The site on this Malassezia Roadblock/LAMTOR2 domain-containing protein posed a mixed chemical problem. A helix carrying both acidic and basic side chains lay beside loops rich in aspartate and glutamate, with a few nonpolar residues among them. Burying any of those charges would cost it its water, a loss the nanobody binder would have to repay.

Target: MASAVPRPGEAPDEAVQILAHLTQHRQVRGCVTLTTDGRVLWSGGAAFVAGEGEATDALERVVQFVRDMLDVVTRHVDEVEADDELSLLRVRTKKYELLVTPSQKYVLVVMQEPGSG

Starting nanobody: QVQLQESGGGLVQPGGSLRLSCAASGFTISGYDMGWFRQAPGKEREFVAASYSRNGYTNYADSVKGRFTISTDNAKNTVYLQMNSLNSGDTAVYYCAARRPVIGRKFREENVDYWGQGTQVTVSS

This is the structural model for those sequences.
């Protein structure tokens, strides 16, 4: 049996579904949900899932990049202002944009076209 | 079945030092973020120090930075808090805490999975 491709309606959270629905649909290359310890729980979109449901090479590279960024930012975010916490990490490059939203339950990662908002 | 047992608390003079220990049973500390909190009389429990299992980073409250050092001994399944240059503001019950890693979220009271019973530290002239 081939690896399951995420089905419509199996998005990780209502808030994530709303964000993905509202404005970024055509600009979104893929989404990843990480468990609290940083492992892939769910992935979707052509950037991360190939035609047979297999993870693309980009998936692991992006996930590792996200894990490393979160480690550094979390360590230092409250050195600017005390008792602060990261709510959104946005990285825009010439070729893509990542939106990273950590929470107590999971980490949402959206990979989209640069400048999509 | 899971237990965190603090020890090493006591009475100490200003400027003195203490080392707190927290022996864990029922789980292996190498897979957990380990930390210390404290609660002074009449105050809310506050964060003191954390050791993050994923990357080995440590983090400290501003009030203790440079004076306190958290460390772990995986072979003994024990986390320590070395407290130097103690002052009256350090008087509190100190609690050992453990959580499964939560990437992107700092070690805070609301994400603690296991608490110790606490050990009293008293700094008096």
């Amino acid at each position: 049996m081939a690896s399951a491709v995420p089905r419509p309606g199996e998005a990780p959270d209502e808030a994530v579904q709303i964000l993905a629905h509202l404005t970024q649909h055509r600009q979104v290359r893929g989404c990843v949900t990480l468990t609290t310890d940083g492992r892939v729980l769910w992935s979707g979109g052509a950037a991360f899932v190939a035609g047979e449901g297999e993870a693309t090479d980009a998936l692991e590279r992006v996930v590792q990049f996200v894990r490393d960024m979160l480690d550094v930012v979390t360590r230092h975010v409250d050195e600017v202002e005390a008792d602060d916490e990261l709510s959104l990490l946005r990285v825009r490059t010439k070729k893509y944009e990542l939106l990273v939203t950590p929470s107590q339950k999971y980490v949402l990662v959206v990979m989209q076209e640069p400048g999509s908002g | 079945q899971v237990q965190l047992q603090e020890s090493g608390g006591g009475l100490v003079q200003p400027g003195g030092s203490l080392r707190l220990s927290c022996a864990a049973s029922g789980f292996t500390i190498s897979g957990y973020d380990m930390g210390w909190f404290r609660q002074a009389p009449g105050k809310e429990r506050e964060f003191v120090a954390a050791s993050y299992s994923r990357n080995g980073y440590t983090n400290y409250a501003d009030s203790v930075k440079g004076r306190f050092t958290i460390s772990t001994d995986n072979a003994k399944n024990t986390v320590y808090l070395q407290m130097n240059s103690l002052n009256s503001g350090d008087t509190a019950v100190y609690y050992c805490a453990a959580r499964r890693p939560v990437i992107g979220r700092k070690f805070r009271e609301e994400n603690v999975d296991y608490w110790g019973q606490g050990t009293q530290v008293t700094v008096s002239s």

Residues are numbered sequentially along each chain, without an antibody numbering scheme. All structures and binding outcomes here were computed, and none was measured. Each trial mutated the best design so far, called the parent sequence.

## Trial 1: R108K

Swapping in R108K left the nanobody a weaker predicted binder. In CDR3, R108 had formed a salt bridge with target E85 and a hydrogen bond to the backbone of target D84. The variant had no reliable placement. Lysine kept the charge, so arginine's reach and broad hydrogen-bonding group may have mattered.

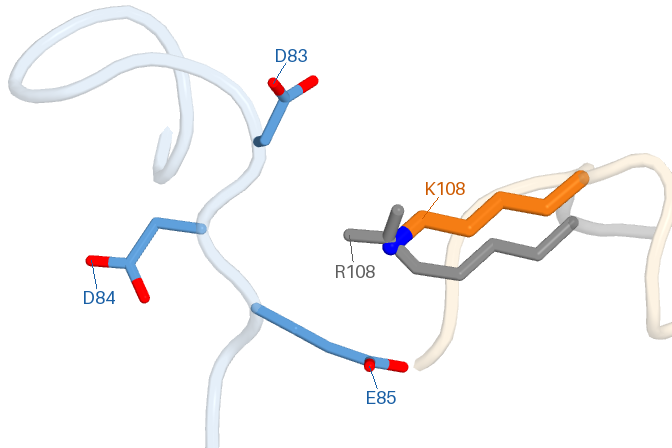
R108K near target D83, D84 and E85, with the old side chain gray, the new one orange and target residues blue. Throughout, dashed lines are the polar contacts of just the one model drawn; the text follows the consensus of the predictions, so the two can differ.

## Trial 2: V102F/I103F

The bottom line on V102F/I103F was poorer predicted binding. In CDR3, V102 had rested against target T36 and Q104. I103 had touched target T36, G38, R67 and L70, with a backbone-to-backbone hydrogen bond to T36. The variant's position was uncertain. Two rings may have crowded this patch, though neither was tested alone.

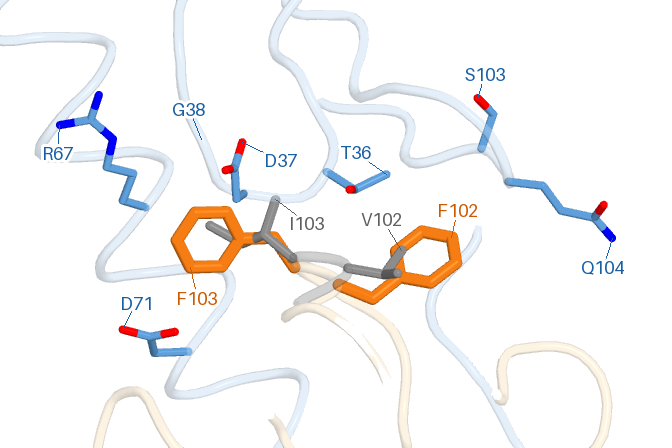
V102F/I103F near target T36, G38, R67 and Q104.

## Trial 3: G104K

With G104K, predicted affinity fell. The backbone of this CDR3 glycine had hydrogen-bonded to target T74, and the lysine variant found no dependable fit. Such a close approach perhaps left no room for a long side chain, or required glycine's backbone freedom.

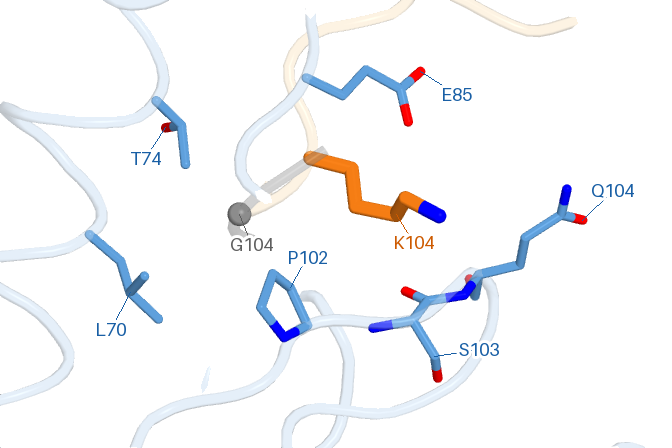
G104K near target L70, T74 and E85.

## Trial 4: K106N

Against the parent sequence, the K106N variant was predicted to bind more weakly. K106 in CDR3 had lain against target D78, forming a salt bridge, while its backbone hydrogen-bonded to target E85. No trustworthy complex emerged. Short, neutral asparagine probably could not replace the charge pair.

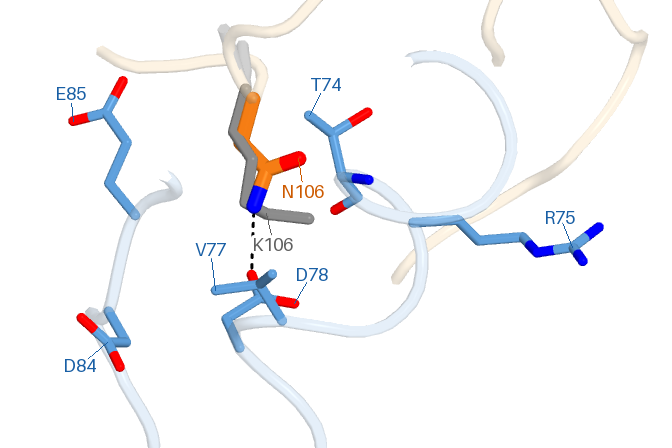
K106N near target D78, D84 and E85.

## Trial 5: I103D

The I103D variant's modelled grip was looser than before. Its orientation was unresolved, but aspartate would have put a carboxylate where isoleucine met target L70, close to target D37. Burying that charge likely cost more than nearby target R67 could repay. The starting design remained the parent sequence.

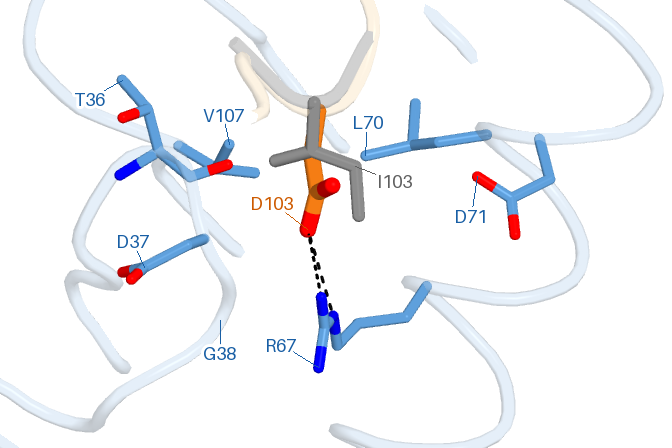
I103D near target T36, D37, R67 and L70.

## Trial 6: V102L

Following V102L, the nanobody was predicted to bind more strongly. Leucine kept valine's contact with target T36 but lost the one with target Q104. Elsewhere in CDR3, R100 gained a hydrogen bond to that glutamine's backbone, and R105 lost its salt bridge to target E85. The loop may have settled better, although these exchanges did not clearly explain the gain. V102L was carried forward.

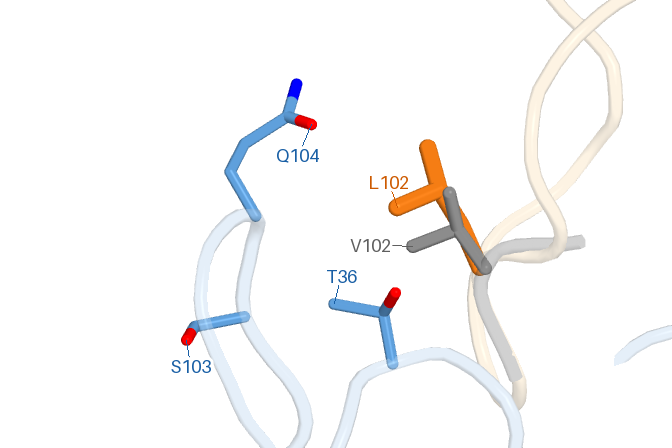
V102L near target T36, S103 and Q104.

## Trial 7: T58D/I103T

Swapping in T58D/I103T produced a far weaker predicted binder. T58 in CDR2 had only grazed target R75, whereas I103 had nestled against target T36, R67 and L70. The variant could not be placed with confidence. A smaller, polar residue at 103 was a plausible cause, but the new aspartate may have contributed.

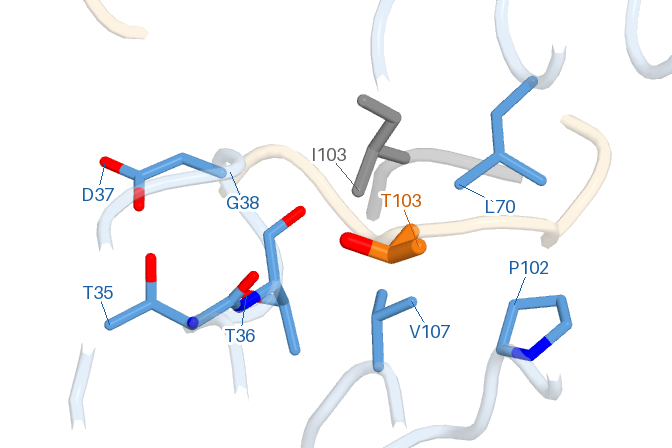
I103T near target T36, D37 and L70, with the variant laid onto the earlier design's pose.

## Trial 8: Y57K/R100N

The verdict on Y57K/R100N was much poorer predicted binding. Y57 in CDR2 had leaned on target D71 and R75, and R100 had hydrogen-bonded to the backbone of target Q104. No clear arrangement replaced these contacts. Lysine may have been repelled by R75, or asparagine may have fallen short of Q104.

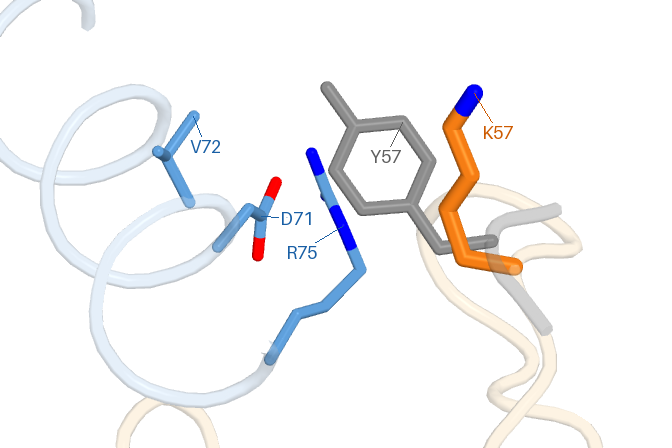
Y57K near target D71, V72 and R75.

## Trial 9: N55S/R105L

With N55S/R105L, predicted affinity rose. In CDR2, serine still touched target D71 but lacked asparagine's hydrogen bond to it. L105 kept arginine's contacts with target E85, S103 and Q104 and added target P102. Binder Y52 now reached target T74, I103 traded target R67 for D37 and V107, and K106 no longer packed against target D78.

R105 had already lost its salt bridge, so leucine may have covered the same surface without burying a charge. Neither mutation was isolated, and both joined the parent sequence.

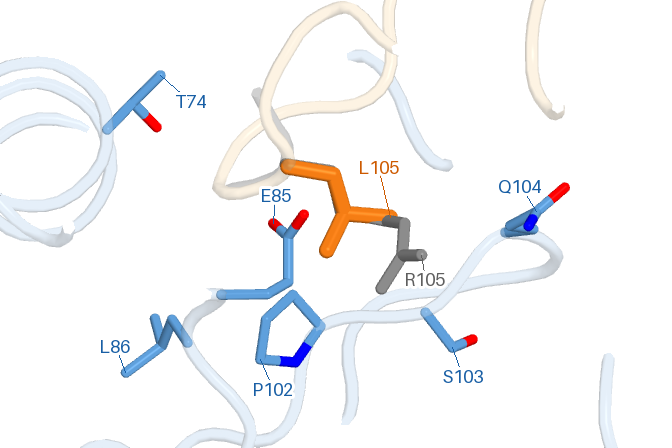
R105L near target E85, P102, S103 and Q104.

## Trial 10: R54Y

The R54Y variant and the parent sequence were predicted to bind about equally well. R54 in CDR2 had formed a salt bridge with target D71 but sat against the like-charged target R67. Tyrosine touched both and hydrogen-bonded to target Q64 and D68. Binder S55 gained hydrogen bonds to target D71 and R75, and I103 regained R67, while Y52 left target T74. Gains and losses apparently cancelled, and the mutation was not kept.

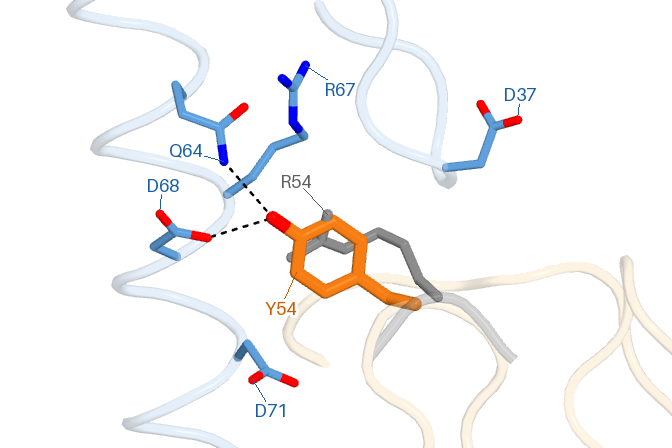
R54Y near target Q64, R67, D68 and D71.

## Trial 11: Y52S

The Y52S variant's modelled grip was about the same as before. Y52 in CDR2 had rested on target T74, whereas serine made no lasting contact. Binder Y57 and K106 each lost a hydrogen bond to the target helix's backbone, but Y57 gained contacts with target D71 and V72, and K106 bonded to the backbone of target D84. The ring seemed dispensable here, and the parent sequence stood.

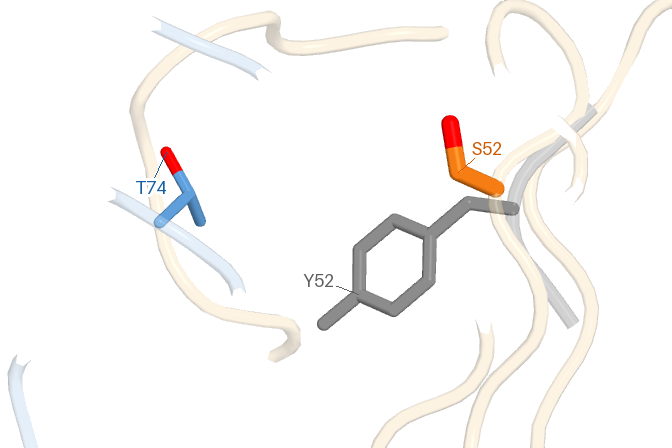
Y52S near target T74.

## Trial 12: I103V

Following I103V, the nanobody was predicted to bind far more weakly. Isoleucine had fitted against target D37, L70 and V107, and valine yielded no convincing complex. Valine is also nonpolar but one carbon smaller, which suggested that this position had to fill its space closely.

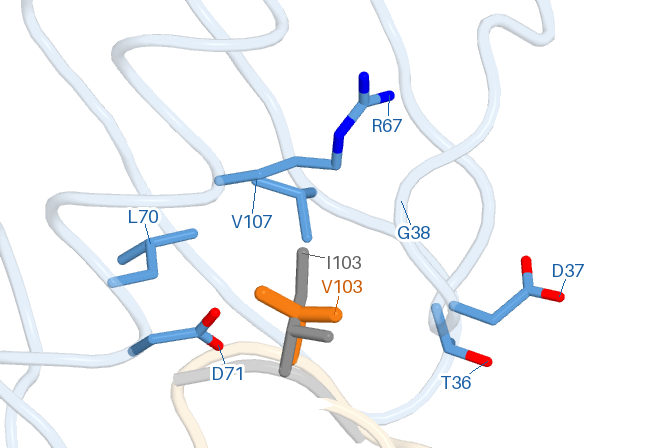
I103V near target D37, L70 and V107.

## Trial 13: Y52T/R108W

Swapping in Y52T/R108W gave a much weaker predicted binder. Y52 had touched target T74, and R108 had held target D84 and E85. The variant's binding mode was indeterminate. Since position 52 had tolerated serine, losing arginine's charge and hydrogen bonds was the likelier cause, though unproven.

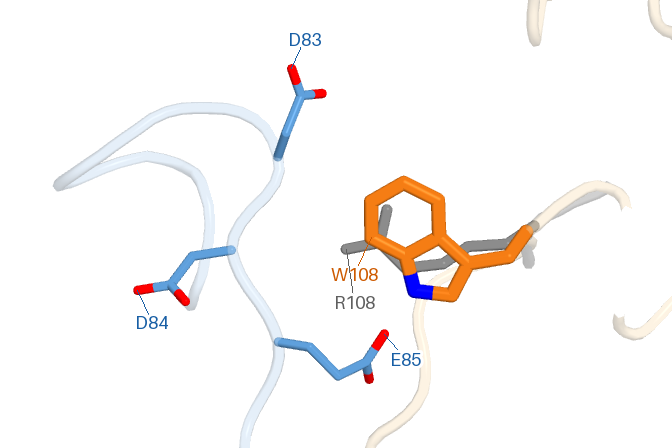
R108W near target D83, D84 and E85, with the variant laid onto the earlier design's pose.

## Trial 14: R54Y/I103L

The bottom line on R54Y/I103L was improved predicted binding. Tyrosine again replaced arginine's mixed electrostatics with hydrogen bonds to target Q64 and D68, and binder S55 again bonded to target D71 and R75. L103 kept the backbone bond to target T36 and the contacts with target D37 and L70, exchanging V107 for R67.

R54Y alone had been neutral, so leucine, isoleucine's differently branched isomer, apparently made the difference, by itself or in concert with tyrosine. Both were carried forward.

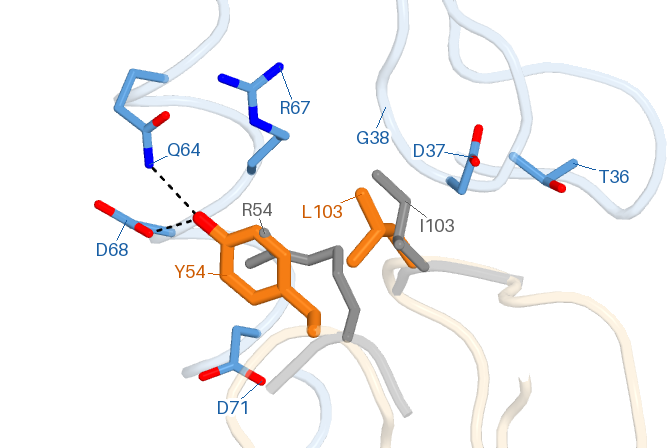
R54Y/I103L near target T36, D37, Q64, R67, D68 and D71.

## Trial 15: Y57G

With Y57G, predicted affinity rose. Tyrosine had lain against target R75, which glycine only brushed. Binder Y52 now contacted R75, N59 hydrogen-bonded to its backbone, and framework K65 formed a salt bridge with target E79. Binder S55 lost its bond to R75, and L105 its contact with target E85. Removing the ring may have let neighboring residues approach the helix. Y57G was kept.

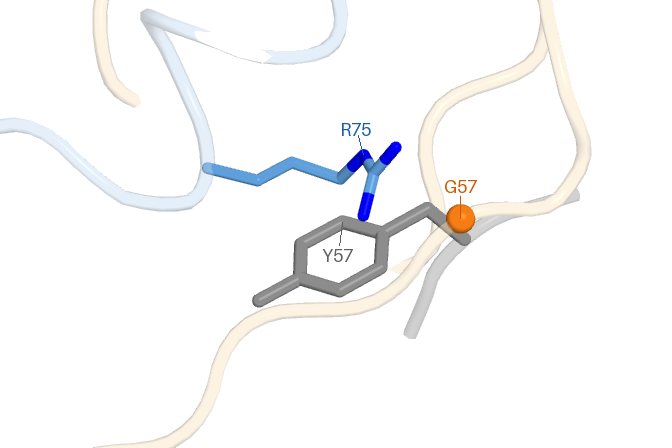
Y57G near target R75.

## The resulting design

The best design combined R54Y/N55S/Y57G/V102L/I103L/R105L. It had a confidently modelled interface and was predicted to bind far better than the start.

Final nanobody: QVQLQESGGGLVQPGGSLRLSCAASGFTISGYDMGWFRQAPGKEREFVAASYSYSGGTNYADSVKGRFTISTDNAKNTVYLQMNSLNSGDTAVYYCAARRPLLGLKFREENVDYWGQGTQVTVSS

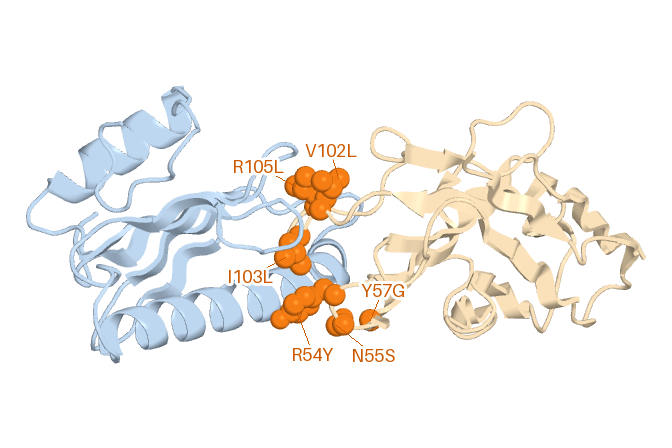
The final complex, with the target pale blue, the binder pale orange and side chains that differ from the start as orange spheres.

## What this target wants

The predictions favored a nonpolar CDR3 core followed by positive charges. Binder position 103 was best served by leucine, lying against target D37, R67 and L70 with its backbone bonded to T36. Leucine also suited 102 and, in a paired change, 105. G104 approached target T74, while K106 and R108 paired with target D78 and E85.

Along the target helix, the favored CDR2 offered neutral hydrogen bonding from Y54 and S55, although neither was shown to help alone. It also had glycine at 57, with N59 and K65 reaching target R75 and E79.

The predictions argued against a smaller or acidic residue at binder position 103, paired aromatic rings at 102 and 103, lysine at 104 and loss of the charge at 106. At 108, even lysine was a poorer choice than arginine.